Side-chain replacements in a minibinder against a DinB-like protein

Target, a DinB-like domain-containing protein from Bacillaceae: MDQRTILLRQMAANHNEPNWFVPIERALDELTPEQANEKNGISNSIWEIVNHLIFWNERYLSRFKGNPTSKKIESNDVTFHSENNQDWEKAKTQLYRVLTEWVSAVKDAEDDVFERSAHEDRHDPWYSVLANINIHNAYHIGQIVEIRKNNGNWNPKNGVH

Starting binder, 76 residues: SRREAIQKVQKAAENAIFKYFEGDDDDGGEGDDELIAAMEELAAQIEELLEDESNGALIALLAILRNALENLRSSQ

The site includes the target's aromatic Trp56, Tyr60 and Tyr139, its polar Asn132, and a charged loop from Asp121 to Asp124. The binder meets it with helix 1, the following loop and helix 3. All structures and binding effects here are model predictions, and experiments might disagree. Each mutant is made from and compared with the incumbent, the best design so far.

1. Glu22Phe leaves the ranking about level. This binder loop position gives up a salt bridge with target Arg59, and the new ring lies against target Phe55, Trp56, Arg59 and Tyr60. The added packing may offset the lost charge pair. The starting design remains the incumbent.

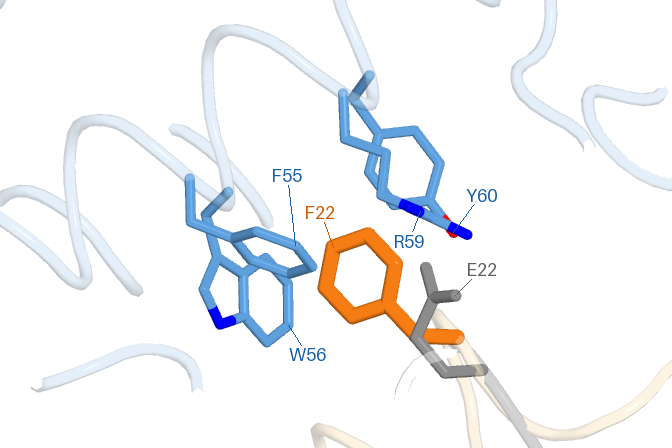
Glu22Phe with target Phe55, Trp56, Arg59 and Tyr60, showing the old side chain in gray, the new in orange and target residues in blue. Here and below, any dashes link polar atoms that lie close in one sampled model; the description keeps to bonds found in a majority of the models.

2. Phe18Leu with Glu22Asp has no clear predicted effect and is not kept. On binder helix 1, leucine retains the ring's contacts with target Trp56, Ile73 and Asn76 but misses target Ser75. The shorter aspartate still pairs with target Arg59 and trades Trp56 for Ile73. Both replacements preserve the local chemistry.

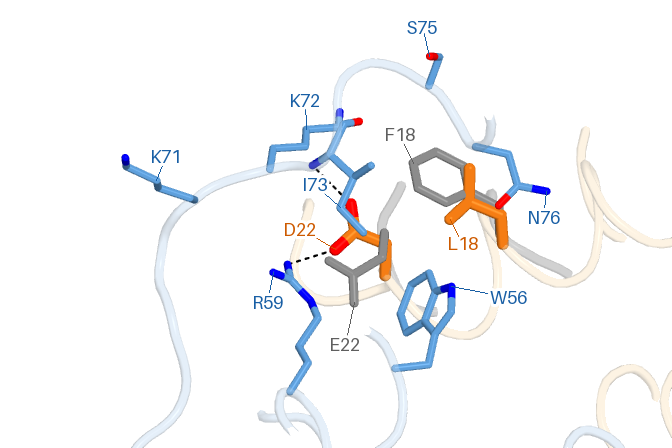
Phe18Leu and Glu22Asp near target Trp56, Arg59, Ile73 and Asn76.

3. Phe18His with Phe21Val ranks worse, and the model cannot place the binder reliably. Both original rings rested on target Trp56, with binder Phe21 also reaching target Tyr60 and Asn132. A more polar ring and a small side chain probably cover this patch poorly.

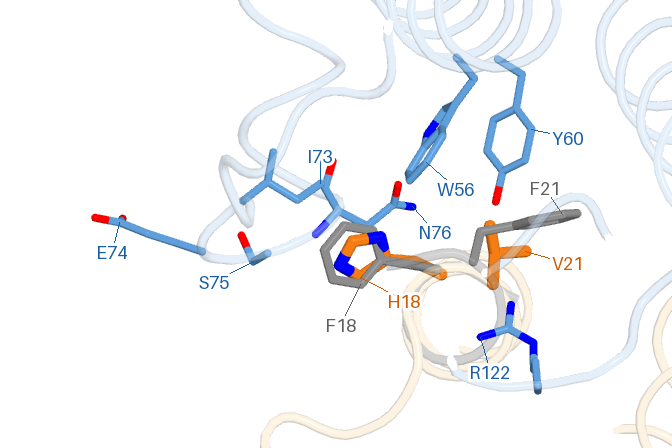
Phe18His and Phe21Val near target Trp56, Tyr60 and Ile73.

4. Asn15Gln with Asn67His leaves the modelled interaction much as it was, so neither is adopted. Binder position 15 still only grazes the target. On helix 3, histidine keeps the hydrogen bond to target Asn132 and adds one to Ser128, with no evident benefit.

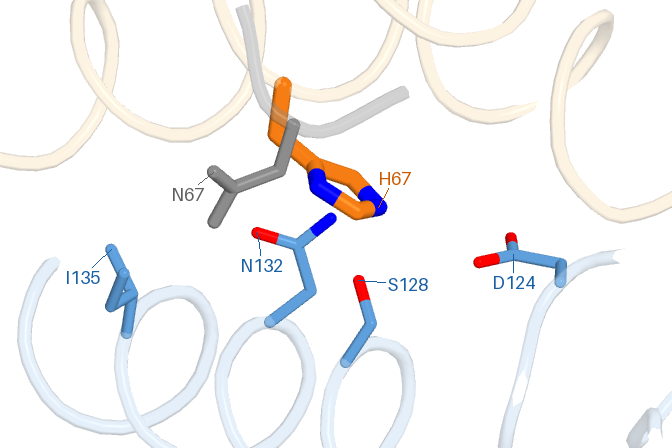
Asn67His near target Ser128 and Asn132.

5. Gln10His with Asp25Pro is less likely to bind, by the model, and its placement is uncertain. Binder Gln10 only brushed target Tyr139, while Asp25 sat against the like-charged target Asp121. These contacts do not explain the loss, though proline might distort the binder's loop.

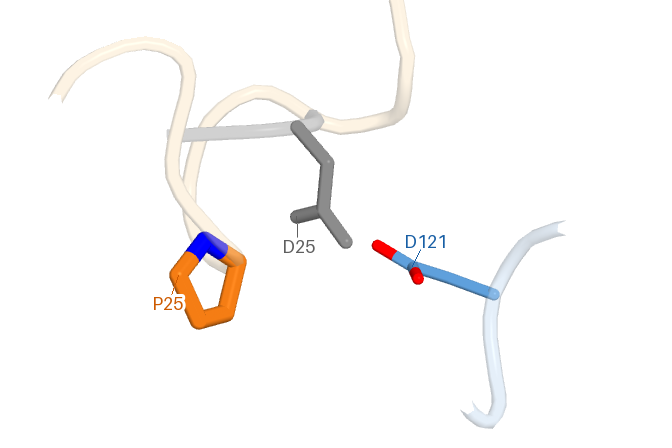
Asp25Pro, overlaid on the earlier design's pose, beside target Asp121.

6. Tyr20His ranks about the same and is set aside. At the end of binder helix 1, the backbone hydrogen bond with target Arg122 survives, while packing on Arg122 and the bond to target Asp124 disappear. Those side-chain contacts seem dispensable.

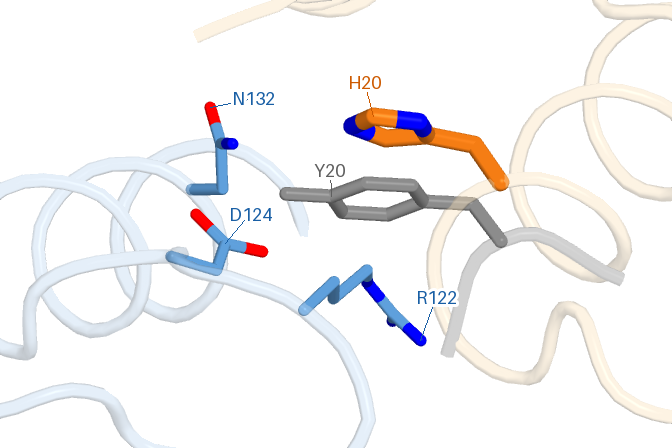
Tyr20His near target Arg122, Asp124 and Asn132.

7. For Tyr20Phe with Phe21Tyr, the predicted effect is neutral, and the incumbent stands. Binder position 20 again keeps only its backbone bond with target Arg122. Tyr21 leaves target Trp56 but touches Tyr60 and His119 and hydrogen-bonds to Asn132, apparently an even exchange.

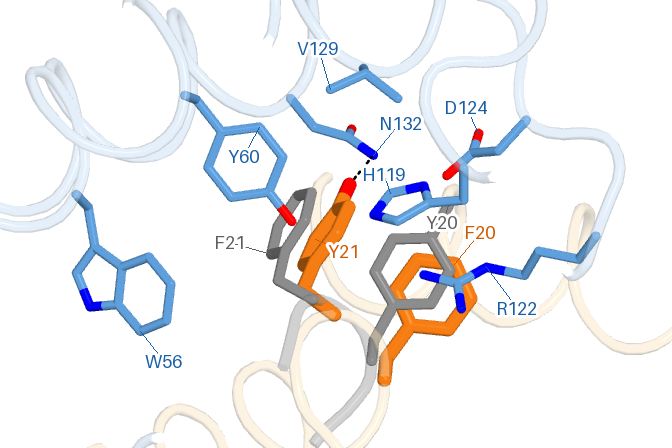
Tyr20Phe and Phe21Tyr near target Trp56, Tyr60, Arg122 and Asn132.

8. With Asp25Pro and Leu61Asp, the modelled interaction gets weaker and no dependable pose emerges. Leu61, on binder helix 3, lay against target Tyr139, where a carboxylate is probably unwelcome. However, the proline was also in mutant 5 and could contribute to both losses.

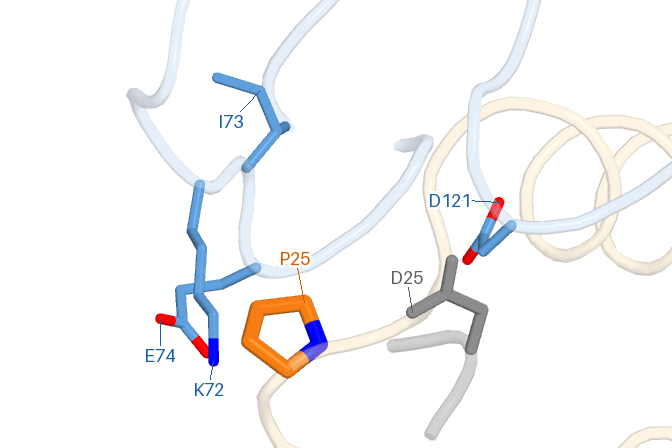
Asp25Pro, overlaid on the earlier design's pose, near target Lys72, Ile73, Glu74 and Asp121.

9. Gly23Pro with Ser75Asn ranks far better and becomes the incumbent. Near the binder's C-terminus, Asn75 keeps serine's hydrogen bond to the backbone of target His123 and adds packing on Arg122 and His123. Pro23 skims target Arg122, where glycine had no lasting contact, and may stiffen the binder's loop. Binder Gln10 and Asn67 also gain hydrogen bonds to target Tyr139 and Ser128, respectively. The credit cannot be divided between the replacements.

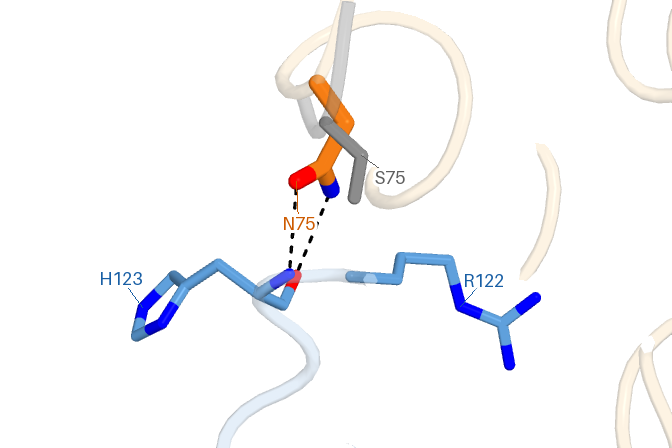
Ser75Asn beside target Arg122 and His123.

10. The predicted effect of Phe18Val with Ile64Asn is strongly negative. Valine still touches target Trp56 and Asn76 but no longer reaches Ile73 or Ser75. On binder helix 3, asparagine exchanges packing on target His136 for hydrogen bonds to its backbone and to Asn132, while binder Glu14 loses target Tyr139. The new polar contacts seem a poor substitute for hydrophobic bulk.

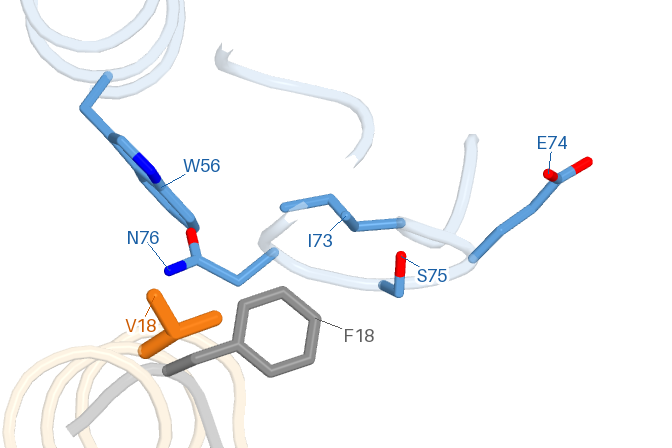
Phe18Val near target Trp56, Ile73 and Asn76.

11. Leu61Ala with Ala68Gly is much less likely to bind, by the model, which finds no trustworthy arrangement. Alanine removes most of the side chain that met target Tyr139. Binder Ala68 hardly reached target Asn132, but glycine there could destabilize helix 3.

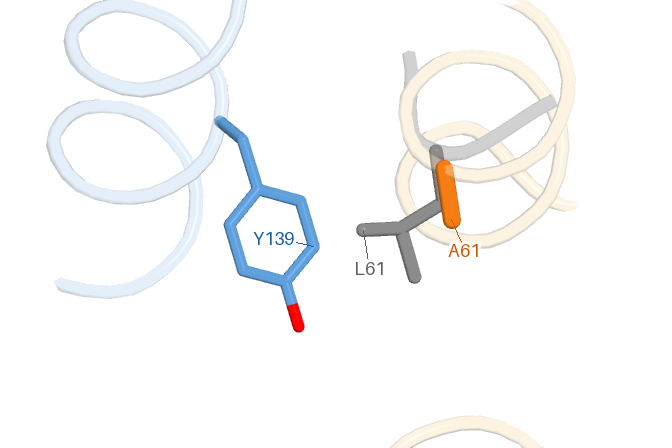
Leu61Ala beside target Tyr139.

12. Glu14Lys with Phe18Tyr ranks far worse, leaving the pose unresolved. Lysine reverses the charge of a binder helix 1 residue that packed against and hydrogen-bonded to target Tyr139. Tyrosine adds a hydroxyl to the ring that sat by target Trp56 and Ile73. Either could be responsible.

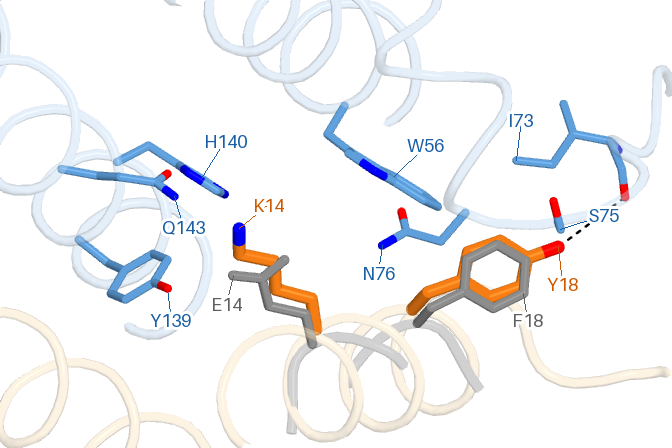
Glu14Lys and Phe18Tyr near target Trp56, Ile73, Tyr139 and Gln143.

13. Phe18Arg with Ala57Glu makes the modelled interaction much weaker, again without a reliable pose. Both put charge where nonpolar binder side chains met the target, at Trp56 and Ile73 for Phe18 and at Tyr139 for Ala57. Burying those charges would plausibly be costly.

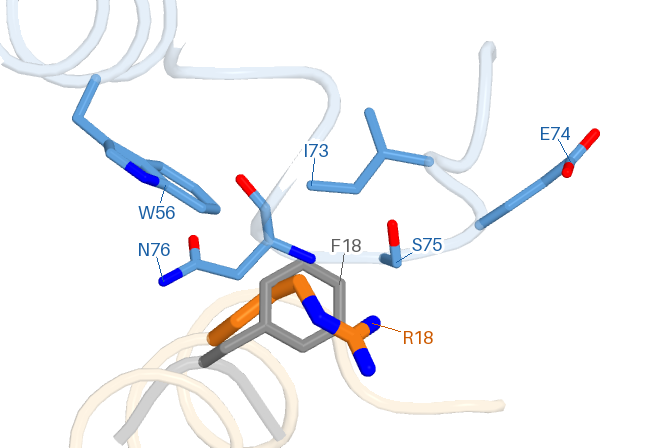
Phe18Arg near target Trp56, Ile73 and Asn76.

14. Asn15Asp with Asn71Thr has a positive predicted effect, and both are carried forward. On binder helix 3, threonine keeps the hydrogen bond to target Asp124, drops the one to Ser128, and packs against Arg122 and Asp124. That closer fit may help. Binder Asp15, replacing a marginal contact, sits near the like-charged target Asp77, so its contacts suggest no reason for the gain.

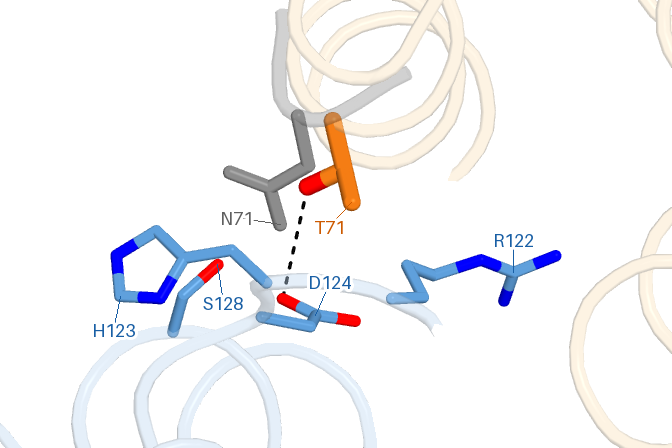
Asn71Thr near target Arg122, Asp124 and Ser128.

15. With Ile64Leu, the modelled interaction gets stronger, giving a new incumbent. The side chain stays on target His136 and shifts from Ile135 to Asn132. Binder Glu14 gains contact with target His140, and Ala57 with Gly142, although Gln10 loses its hydrogen bond to target Tyr139. Size and hydrophobicity are unchanged, so leucine's shape probably seats helix 3 better.

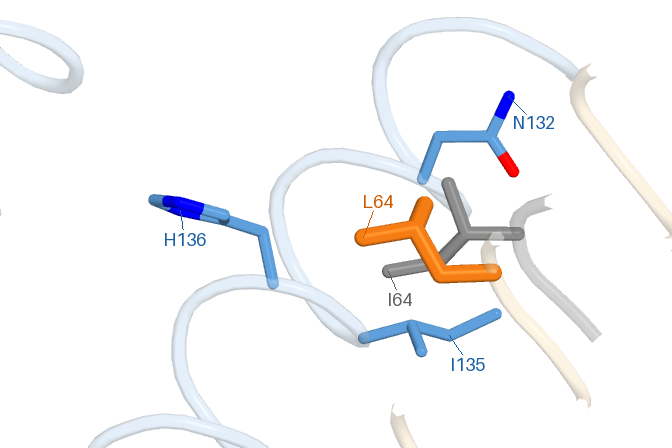
Ile64Leu among target Asn132, Ile135 and His136.

16. Glu14Arg ranks far worse. Arginine keeps the packing and hydrogen bond with target Tyr139, but loses glutamate's contacts with target Asn76, His140 and Gln143. Together with the lysine in mutant 12, this suggests that a long, positive side chain fits poorly here.

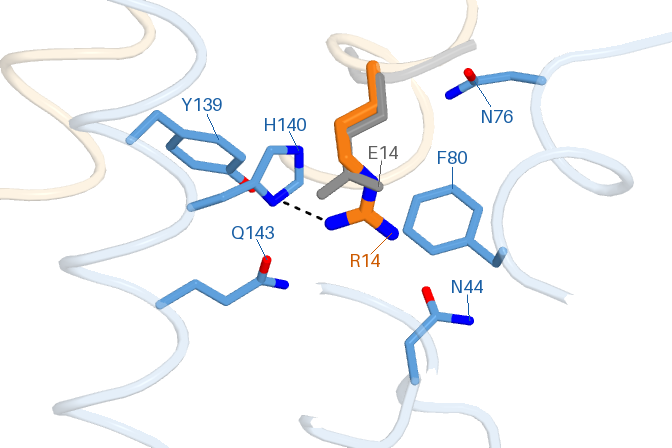
Glu14Arg near target Asn76, Tyr139, His140 and Gln143.

17. Tyr20Phe with Asp52Glu leaves predicted binding essentially unchanged and is not retained. Without the hydroxyl, binder position 20 loses its hydrogen bonds to target Asp124 and Asn132, but keeps the backbone bond with Arg122 and packs against that residue. Position 52, on binder helix 2, has no persistent target contact in either form.

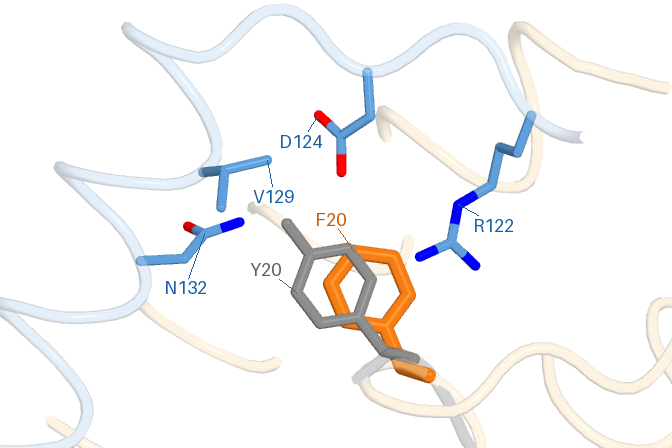
Tyr20Phe near target Arg122, Asp124 and Asn132.

Mutant 15 is the best design overall, ranking far above the start with a confidently predicted interface. It carries Asn15Asp, Gly23Pro, Ile64Leu, Asn71Thr and Ser75Asn.

Final binder: SRREAIQKVQKAAEDAIFKYFEPDDDDGGEGDDELIAAMEELAAQIEELLEDESNGALIALLALLRNALETLRSNQ

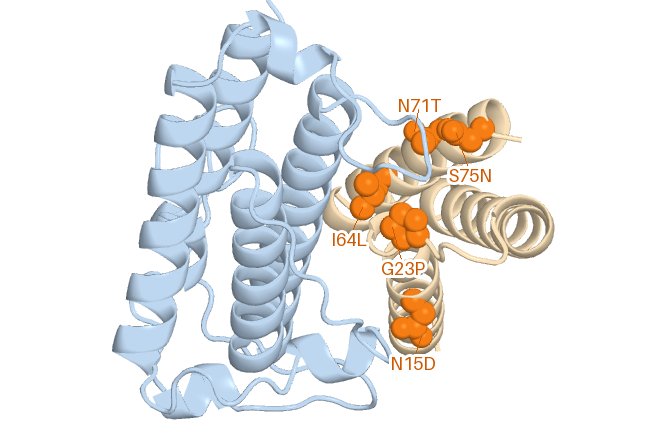
The final complex, with the target in pale blue, the binder in pale orange and side chains that differ from the start as orange spheres.

Against this target, the predictions favor hydrophobic cover of the aromatic surfaces. Binder positions 18 and 21 suit large, mostly nonpolar side chains by target Trp56 and Tyr60: phenylalanine at both, with Leu18 and Tyr21 each tolerated within a pair. Binder Ala57, Ala60 and Leu61 rest on target Tyr139, and leucine is preferred to isoleucine at binder position 64, against target Asn132 and His136.

Among polar contacts, the predictions favor binder Glu14 beside target Tyr139, His140 and Gln143. They also favor binder Pro23, Thr71 and Asn75 around the target's Arg122 loop, though each arrived with another replacement. Binder positions 20, 22 and 67 appear more forgiving.

The clearest thing to avoid is arginine, and probably any positive charge, at binder position 14. On the less certain evidence of paired replacements, the predictions also disfavor shrinking Phe18 or Phe21 to valine or Leu61 to alanine, adding polarity or charge at 18, 57, 61 or 64, and placing proline at 25.